Mutating a nanobody against a Bacteroidota thioesterase-like protein

Our target is a fluoroacetyl-CoA-specific thioesterase-like domain-containing protein from Bacteroidota.

Here is its sequence: MEIGKKLIIEKLVKESDTAAYYGSGFLHVFATPAMIALMEQSAHLLAKFSLTDTQDTVGIEVNVKHTRATPLGAKVYAEAELVAIDGKKLTFKVKAFDDSGSIGEGTHIRYIINPSKYMDRLS

And here is the starting nanobody: QVQLQESGGGLVQAGGSLRLSCAASGFTGEILLTGWYRQAPGKEREFVAAIDFDGILGYADSVKGRFTISRDNAKNTVYLQMNSLKPEDTAVYYCAADEKLSRGSKRYWGQGTQVTVSS

Predicted structure:
């Protein structure tokens, strides 16, 4: 796992990604929580392809701004860049954009865990 | 029994195209992520492309713009369309899928298919 690695992911904005669907607003635009989920997914996948089959990550912090709206049906992207490793703690720079440019940015932190051990502690 | 069967590999000239297929069978849980990885002789296995249950697509930088991942849910098959192939793309290509379990996920691997790009 190397600092500086990046991953860009993309999807179309569906009705289930809108503020109206989330209940976070009345508009049928790409919701802030959906943008955050896409950013987190980019970081999750970036880590996952470098981890063993018995490892995964969980998110513990998101600190981002959502700076421009994107309509339903448009394509959106999220980029994660691994910028720091401290033991099991992974820090990412995250960006989101659509075909017209940037729509958000910030930081995200994930921890490396063993899924079965992690889930056992919750029960 | 869970199985992932890759096909579509072969020998192709630089600049050419190939389409890889990964047919999945025997899964009882939801497939969360299906992806392609590759390993060249003497190198570590590396991520190429992935598609998740919700239609999110991801690509390695080295293949973005040249490779396209897609899914046919009716056939339980994921495809990798590889265009503008370069000698550097020569590798064994593996399909992998992550199956949802009650307490996490389990990754399964195919046997691999050889792609050879000649200059």
């Amino acid at each position: 796992m190397e600092i500086g690695k990046k991953l860009i992911i993309e999807k179309l904005v569906k009705e289930s990604d809108t503020a109206a669907y989330y209940g976070s607003g009345f508009l049928h635009v790409f919701a802030t929580p959906a943008m955050i989920a896409l950013m987190e997914q980019s970081a999750h996948l970036l880590a996952k392809f470098s981890l063993t089959d018995t490892q995964d990550t969980v998110g513990i912090e998101v600190n981002v701004k959502h700076t421009r709206a994107t309509p339903l049906g448009a394509k959106v992207y999220a980029e994660a860049e691994l910028v720091a490793i401290d033991g099991k703690k992974l820090t990412f720079k995250v960006k989101a954009f659509d075909d017209s440019g940037s729509i958000g940015e910030g930081t995200h932190i994930r921890y490396i865990i063993n899924p079965s051990k992690y889930m056992d502690r919750l029960s | 029994q869970v199985q992932l069967q890759e096909s579509g590999g072969g020998l192709v000239q630089a600049g050419g195209s190939l389409r890889l297929s990964c047919a999945a069978s025997g899964f009882t849980g939801e497939i969360l992520l299906t992806g392609w990885y590759r390993q060249a002789p003497g190198k570590e296995r590396e991520f190429v492309a992935a598609i998740d249950f919700d239609g999110i697509l991801g690509y390695a930088d080295s293949v973005k713009g040249r490779f396209t991942i897609s899914r046919d849910n009716a056939k339980n098959t994921v495809y990798l369309q590889m265009n503008s192939l370069k000698p550097e793309d020569t590798a064994v290509y593996y399909c992998a899928a992550d199956e949802k379990l009650s307490r996490g996920s389990k990754r399964y691997w195919g046997q691999g298919t050889q792609v050879t790009v000649s200059s």

Every structure and outcome that follows comes from computation, not from experiment.

We begin with R103Y in the binder's CDR3, numbering sequentially along each chain. R103 lies against target M119, hydrogen-bonds to its backbone and to S123, and forms a salt bridge with D120. For R103Y, predicted binding is steady. Tyrosine rests on target P115, S116 and M119, perhaps making up in packing for the lost polar bonds. The starting design remains our template.

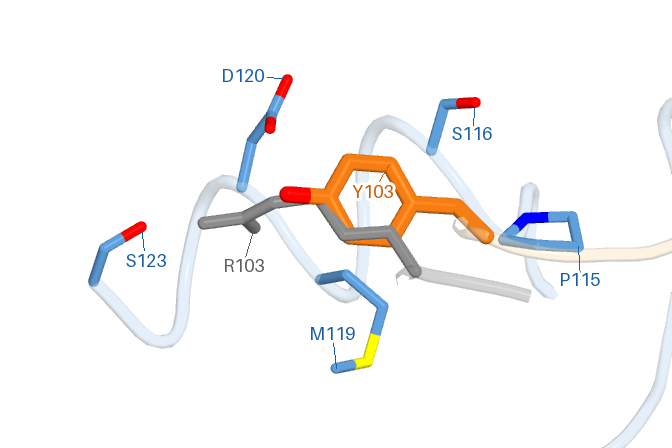
R103Y beside target P115, S116, M119, D120 and S123, with the old side chain gray, the new one orange and the target blue. Here and below, any dashes link polar atoms that lie close in one sampled model; the text counts only contacts that most of the models share.

Y59F removes a hydroxyl in CDR2, where Y59 grazes target L7, I8 and E10. This mutant is expected to bind about as avidly as the template. F59 makes a backbone hydrogen bond with target I8, and the hydroxyl seems dispensable, but Y59 stays.

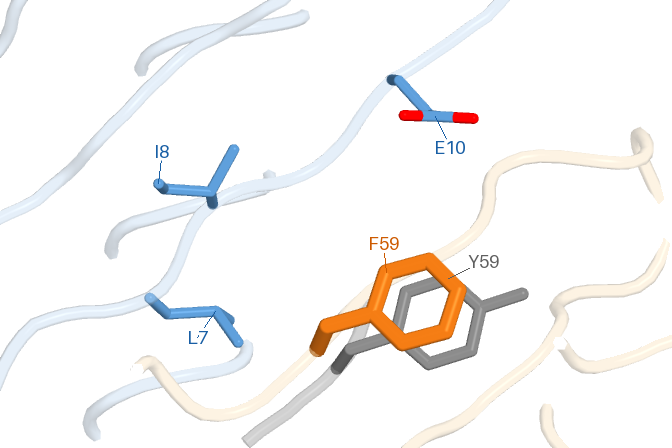
Y59F near target L7, I8 and E10.

Also in CDR2, I56T replaces a residue that sits against target I9, K11, L38 and Q41. When I56T is applied, contact with the target is predicted to strengthen. Threonine keeps the I9 contact, and binder D52 gains a hydrogen bond to target Q41. A smaller, polar side chain probably suits this partly polar spot. This mutant becomes the template.

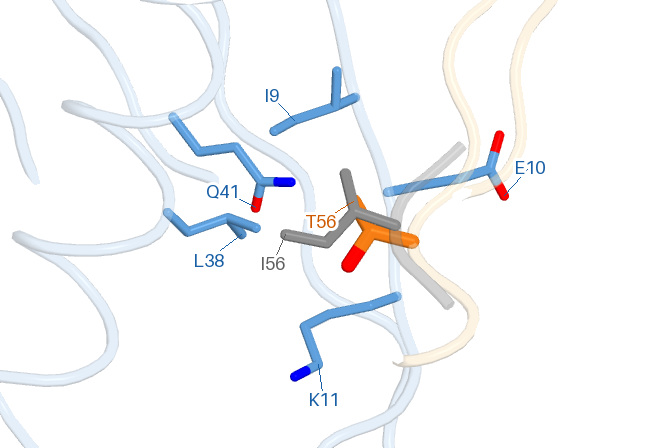
I56T among target I9, K11, L38 and Q41.

T56R exchanges that threonine, resting on target I9, for arginine. With T56R, the binder is predicted to bind far less avidly. Arginine reaches target L38 and hydrogen-bonds to Q41, but presses against the likewise positive K11. Repulsion and bulk likely outweigh the added contacts.

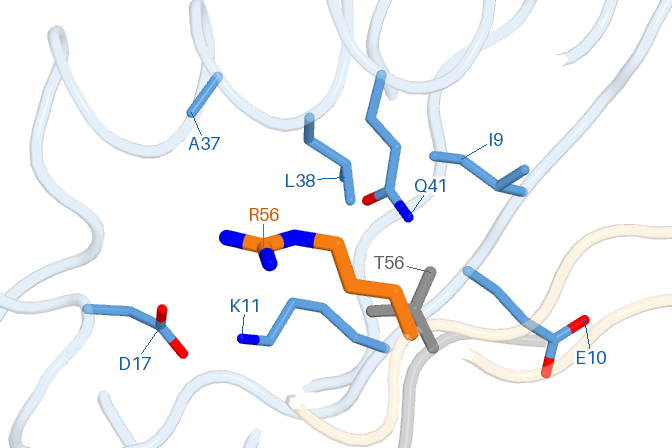
T56R among target I9, K11, L38 and Q41.

Back in CDR3, G104Y changes a glycine that has no consistent contact with the target. For G104Y, predicted binding is higher. The ring settles on target P115 and S116, presumably covering surface that glycine cannot reach. We carry it forward.

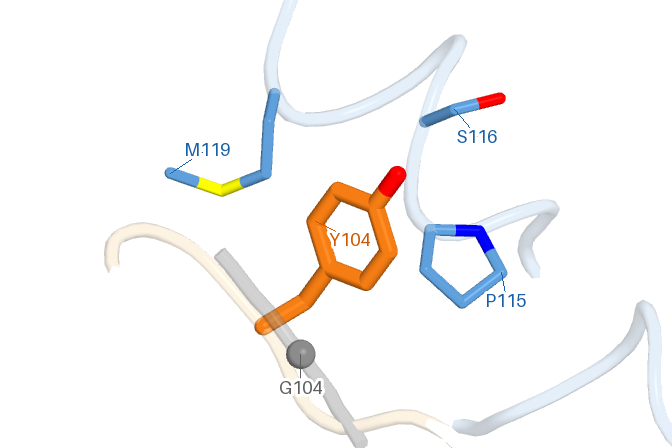
G104Y beside target P115, S116 and M119.

T56K puts lysine where threonine touches target I9. This mutant is expected to bind far less avidly than the template. Like arginine, lysine hydrogen-bonds to target Q41 and crowds K11, again suggesting that a long, positive side chain fits poorly here.

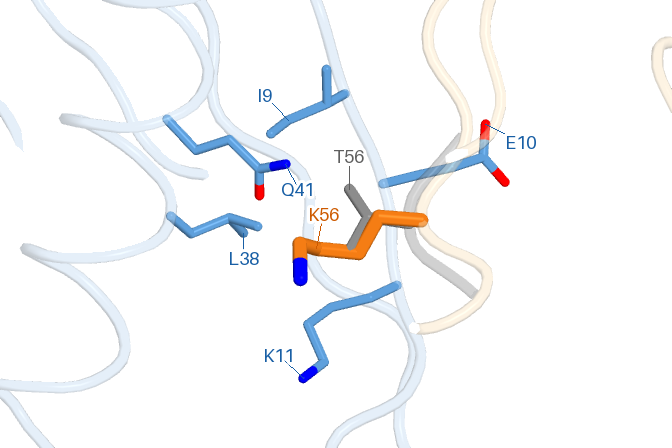
T56K among target I9, K11, L38 and Q41.

G58A adds a methyl group in CDR2, where glycine brushes target I8 and I9. When G58A is applied, modelled binding strengthens. Alanine only skims target L7, I8, I9 and F49, but elsewhere binder T56 meets target Q41, binder L57 meets target E10, and binder D98 forms a salt bridge with target K48. The methyl may subtly reseat the interface. G58A joins the template.

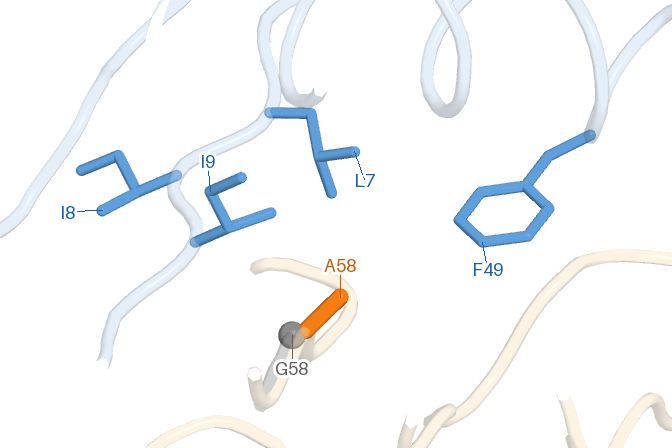
G58A near target L7, I8, I9 and F49.

A50S alters a CDR2 alanine in light contact with target F49. With A50S, the binder is predicted to bind less avidly. Serine touches F49 just as lightly, so the contacts offer no explanation, though a hydroxyl may be costly in nonpolar surroundings.

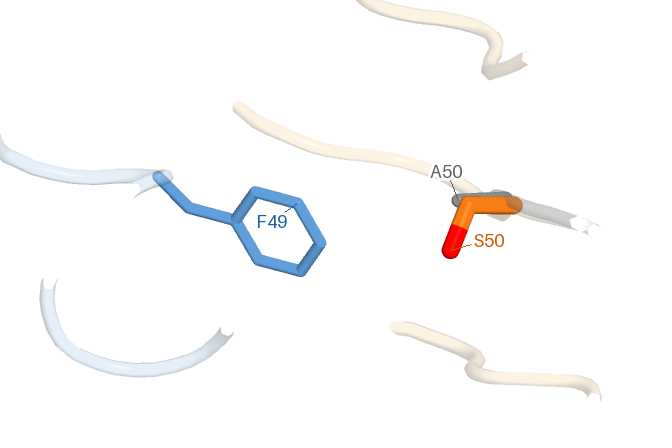
A50S near target F49.

Now consider Y104M+R107S in CDR3. Y104 covers target P115 and S116, while R107 leans on target D53, near the positive K48. For this pair, predicted binding is steady, and the template stands. Methionine covers the same patch, serine just reaches K48, and binder W109 loses its hydrogen bond to target D53. Reduced repulsion could be offsetting lost contact.

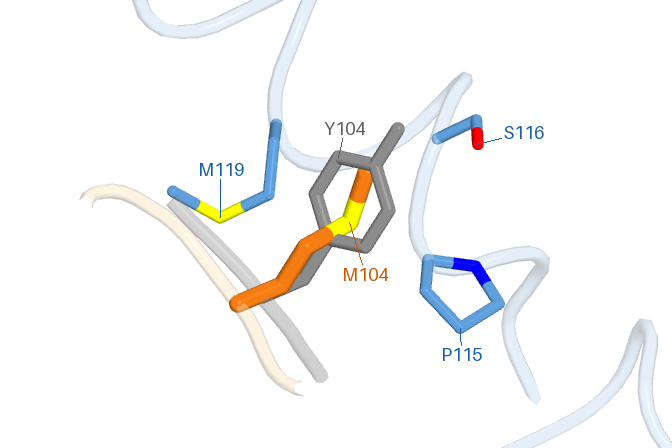
Y104M beside target P115, S116 and M119.

D98P replaces the CDR3 aspartate paired with target K48. This mutant is expected to bind far less avidly than the template. Proline makes no lasting target contact, and a new salt bridge from binder R107 to target D53 does not compensate. Losing the K48 pairing probably hurts, and proline may also distort the loop.

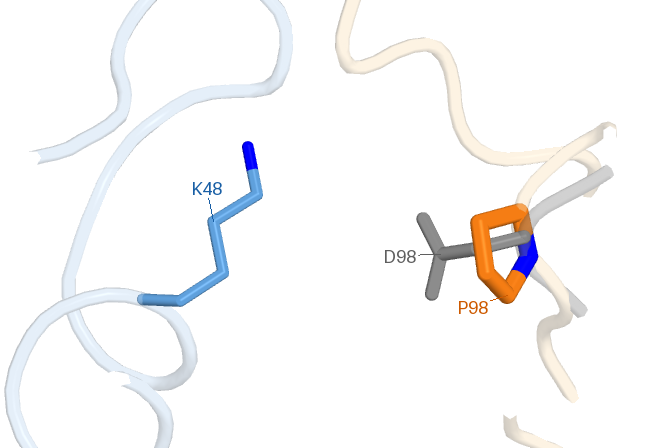
D98P near target K48.

D98E+R107Q changes that same partner of target K48, along with the arginine lying on target D53. When both are applied, contact with the target is predicted to weaken. E98 and Q107 only graze those respective residues, and binder W109 loses its bond to D53. Glutamate keeps the charge but not the salt bridge, so length may matter, although we cannot separate the two mutations.

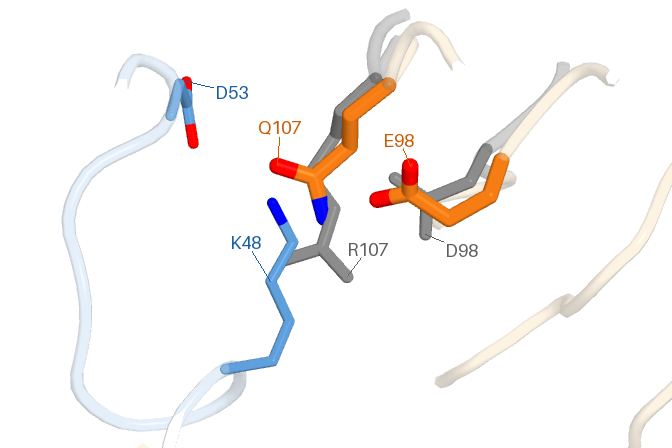
D98E+R107Q near target K48 and D53.

D52N neutralizes the CDR2 aspartate that hydrogen-bonds to target Q41. With D52N, the binder is expected to bind less avidly. Asparagine hardly engages Q41, and binder D54 loses its salt bridge to target K14. Aspartate at 52 may help position this stretch of the loop.

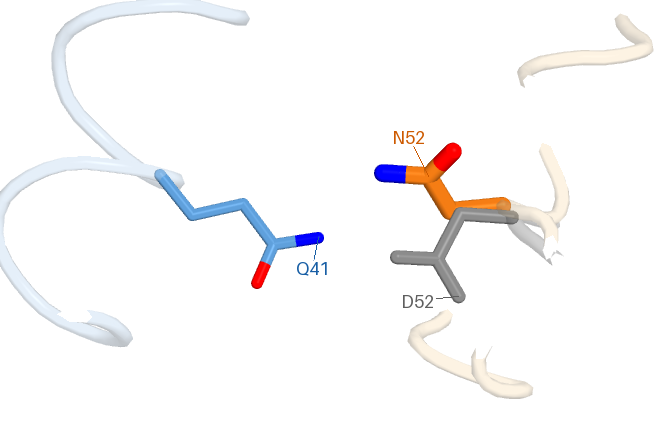
D52N near target Q41.

R107Y changes only the arginine that touches target D53 near K48. For R107Y, predicted binding is lower. Tyrosine lies against K48 instead, which removes the like-charge pairing but gives up D53. Perhaps contact with that acidic residue is worth more here.

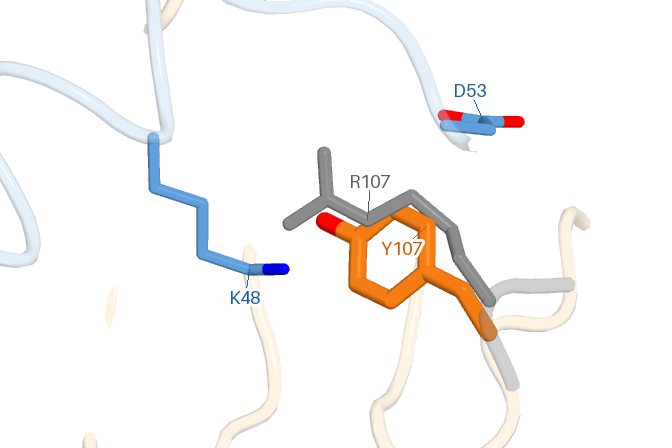
R107Y near target K48 and D53.

D52S+R103M spans two loops, with D52 bonding to target Q41 and R103 engaging target M119, D120 and S123. This mutant is expected to bind less avidly than the template. Serine still bonds to Q41 and methionine still touches M119, but the arginine's polar bonds disappear, as does the bridge from binder D54 to target K14. That last loss echoes D52N, though either mutation could be responsible.

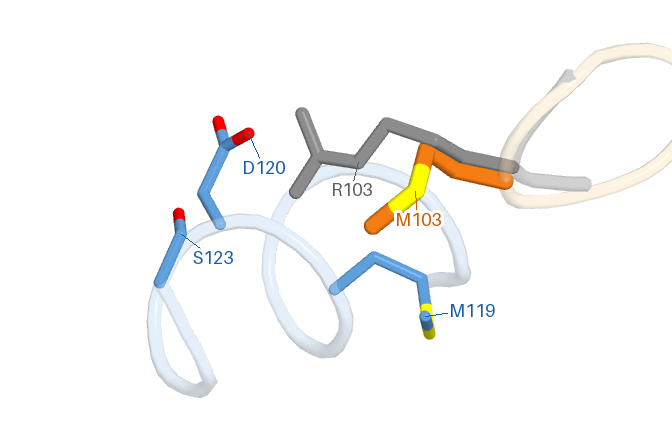
R103M beside target M119, D120 and S123.

In D54A+R103Y, the same arginine changes together with CDR2's D54, which forms salt bridges with target K11 and K14, close to the acidic D17. When this pair is applied, modelled binding weakens sharply. A54 has just a backbone hydrogen bond with target K14, Y103 touches target M119, and binder D98 parts from target K48. Since R103Y alone is neutral on an earlier template, the lost D54 charge is the likelier cause, though it is not tested separately.

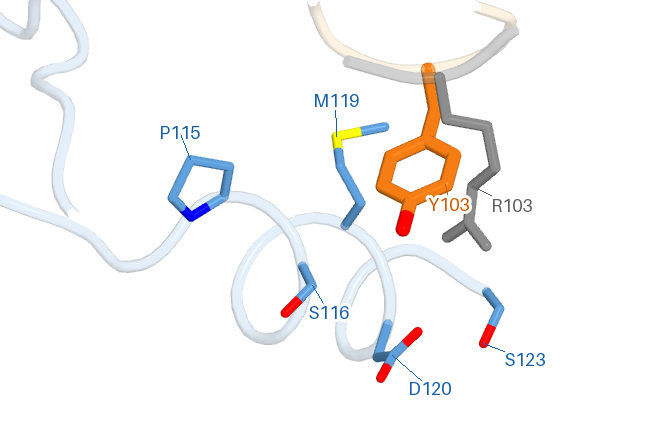
R103Y beside target P115, S116, M119, D120 and S123.

G29S+L101G alters CDR1 and CDR3 at positions with no regular target contact. With this pair, the binder is predicted to bind more avidly. Neither new residue holds a contact either, so the interface does not explain the gain. Loop shape might, through either mutation. Both enter the template.

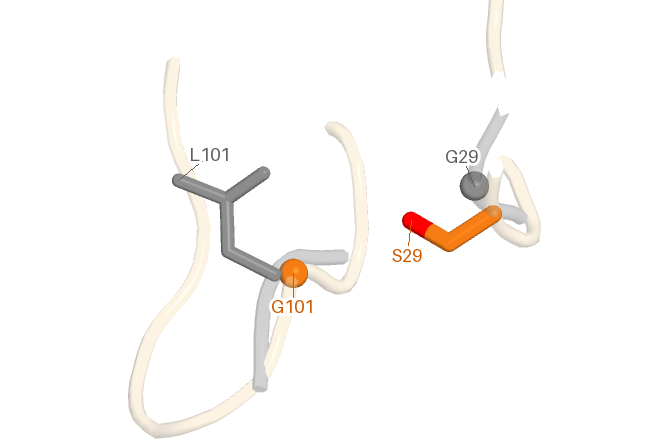
G29S+L101G, with no target residue close enough to show.

T56H+L57W changes neighbors in CDR2. T56 touches target I9 and Q41, while L57 lies along target E10, hydrogen-bonded backbone to backbone. For this pair, predicted binding is far lower. Histidine shifts onto target K11, and tryptophan touches E10 without the backbone bond. The added bulk may push the loop off the target's strand.

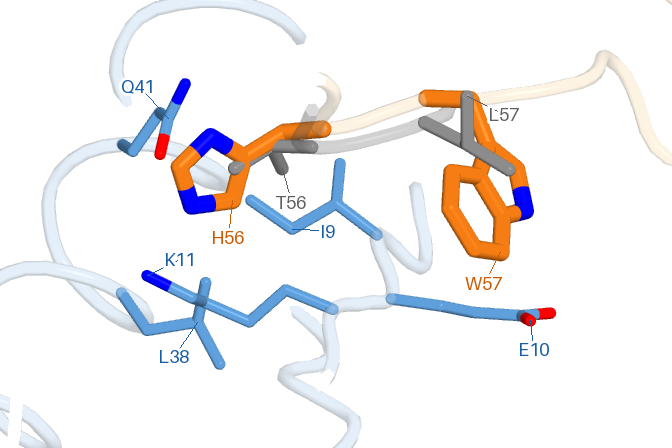
T56H+L57W among target I9, E10, K11, L38 and Q41.

D98E+Y104L replaces the partner of target K48 and the ring now covering target P115, S116 and M119. This mutant is expected to bind less avidly than the template. Leucine covers the same patch, but glutamate loses hold of K48. The missing salt bridge is a plausible cause, though leucine may contribute.

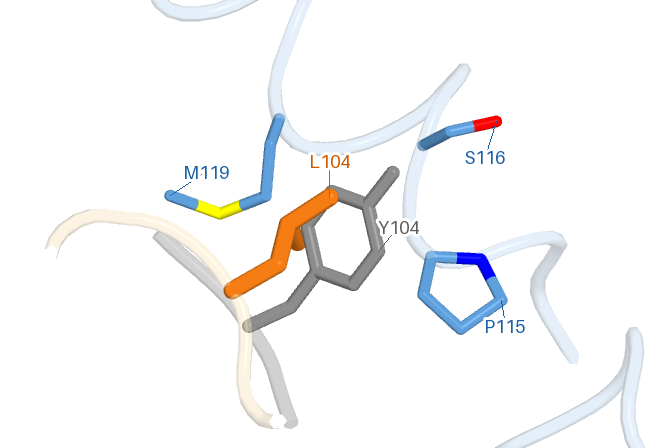
Y104L beside target P115, S116 and M119.

The best design overall thus carries G29S+I56T+G58A+L101G+G104Y. It is predicted to bind far better than the start, with a confidently modelled interface.

Here is its sequence: QVQLQESGGGLVQAGGSLRLSCAASGFTSEILLTGWYRQAPGKEREFVAAIDFDGTLAYADSVKGRFTISRDNAKNTVYLQMNSLKPEDTAVYYCAADEKGSRYSKRYWGQGTQVTVSS

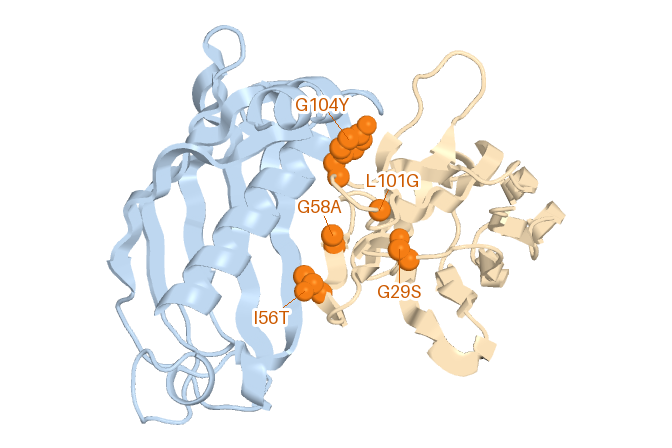
The final complex, with the target pale blue, the binder pale orange and the side chains that differ from the start as orange spheres.

So what does this target want from a binder? The predictions favor aspartates at binder positions 52, 54 and 98, the first facing target Q41, the second K11 and K14, and the third K48. Along the target's strand, they favor a small threonine at binder position 56 and alanine at 58, with L57 keeping its backbone bond to target E10.

On the helix bearing target P115, S116 and M119, they favor a sizeable packing residue such as tyrosine at binder position 104, while 103 accepts arginine or tyrosine. The binder's framework aromatics Y37 and F47, never varied here, rest on target F49, and its R107 and W109 meet target D53. Away from the contacts, binder S29 and G101 are favored as a pair.

On the binder, the predictions argue against long, positive side chains at 56, combined bulk at 56 and 57, serine at 50, tyrosine at 107, and replacing those aspartates, even with a residue as similar as asparagine or glutamate.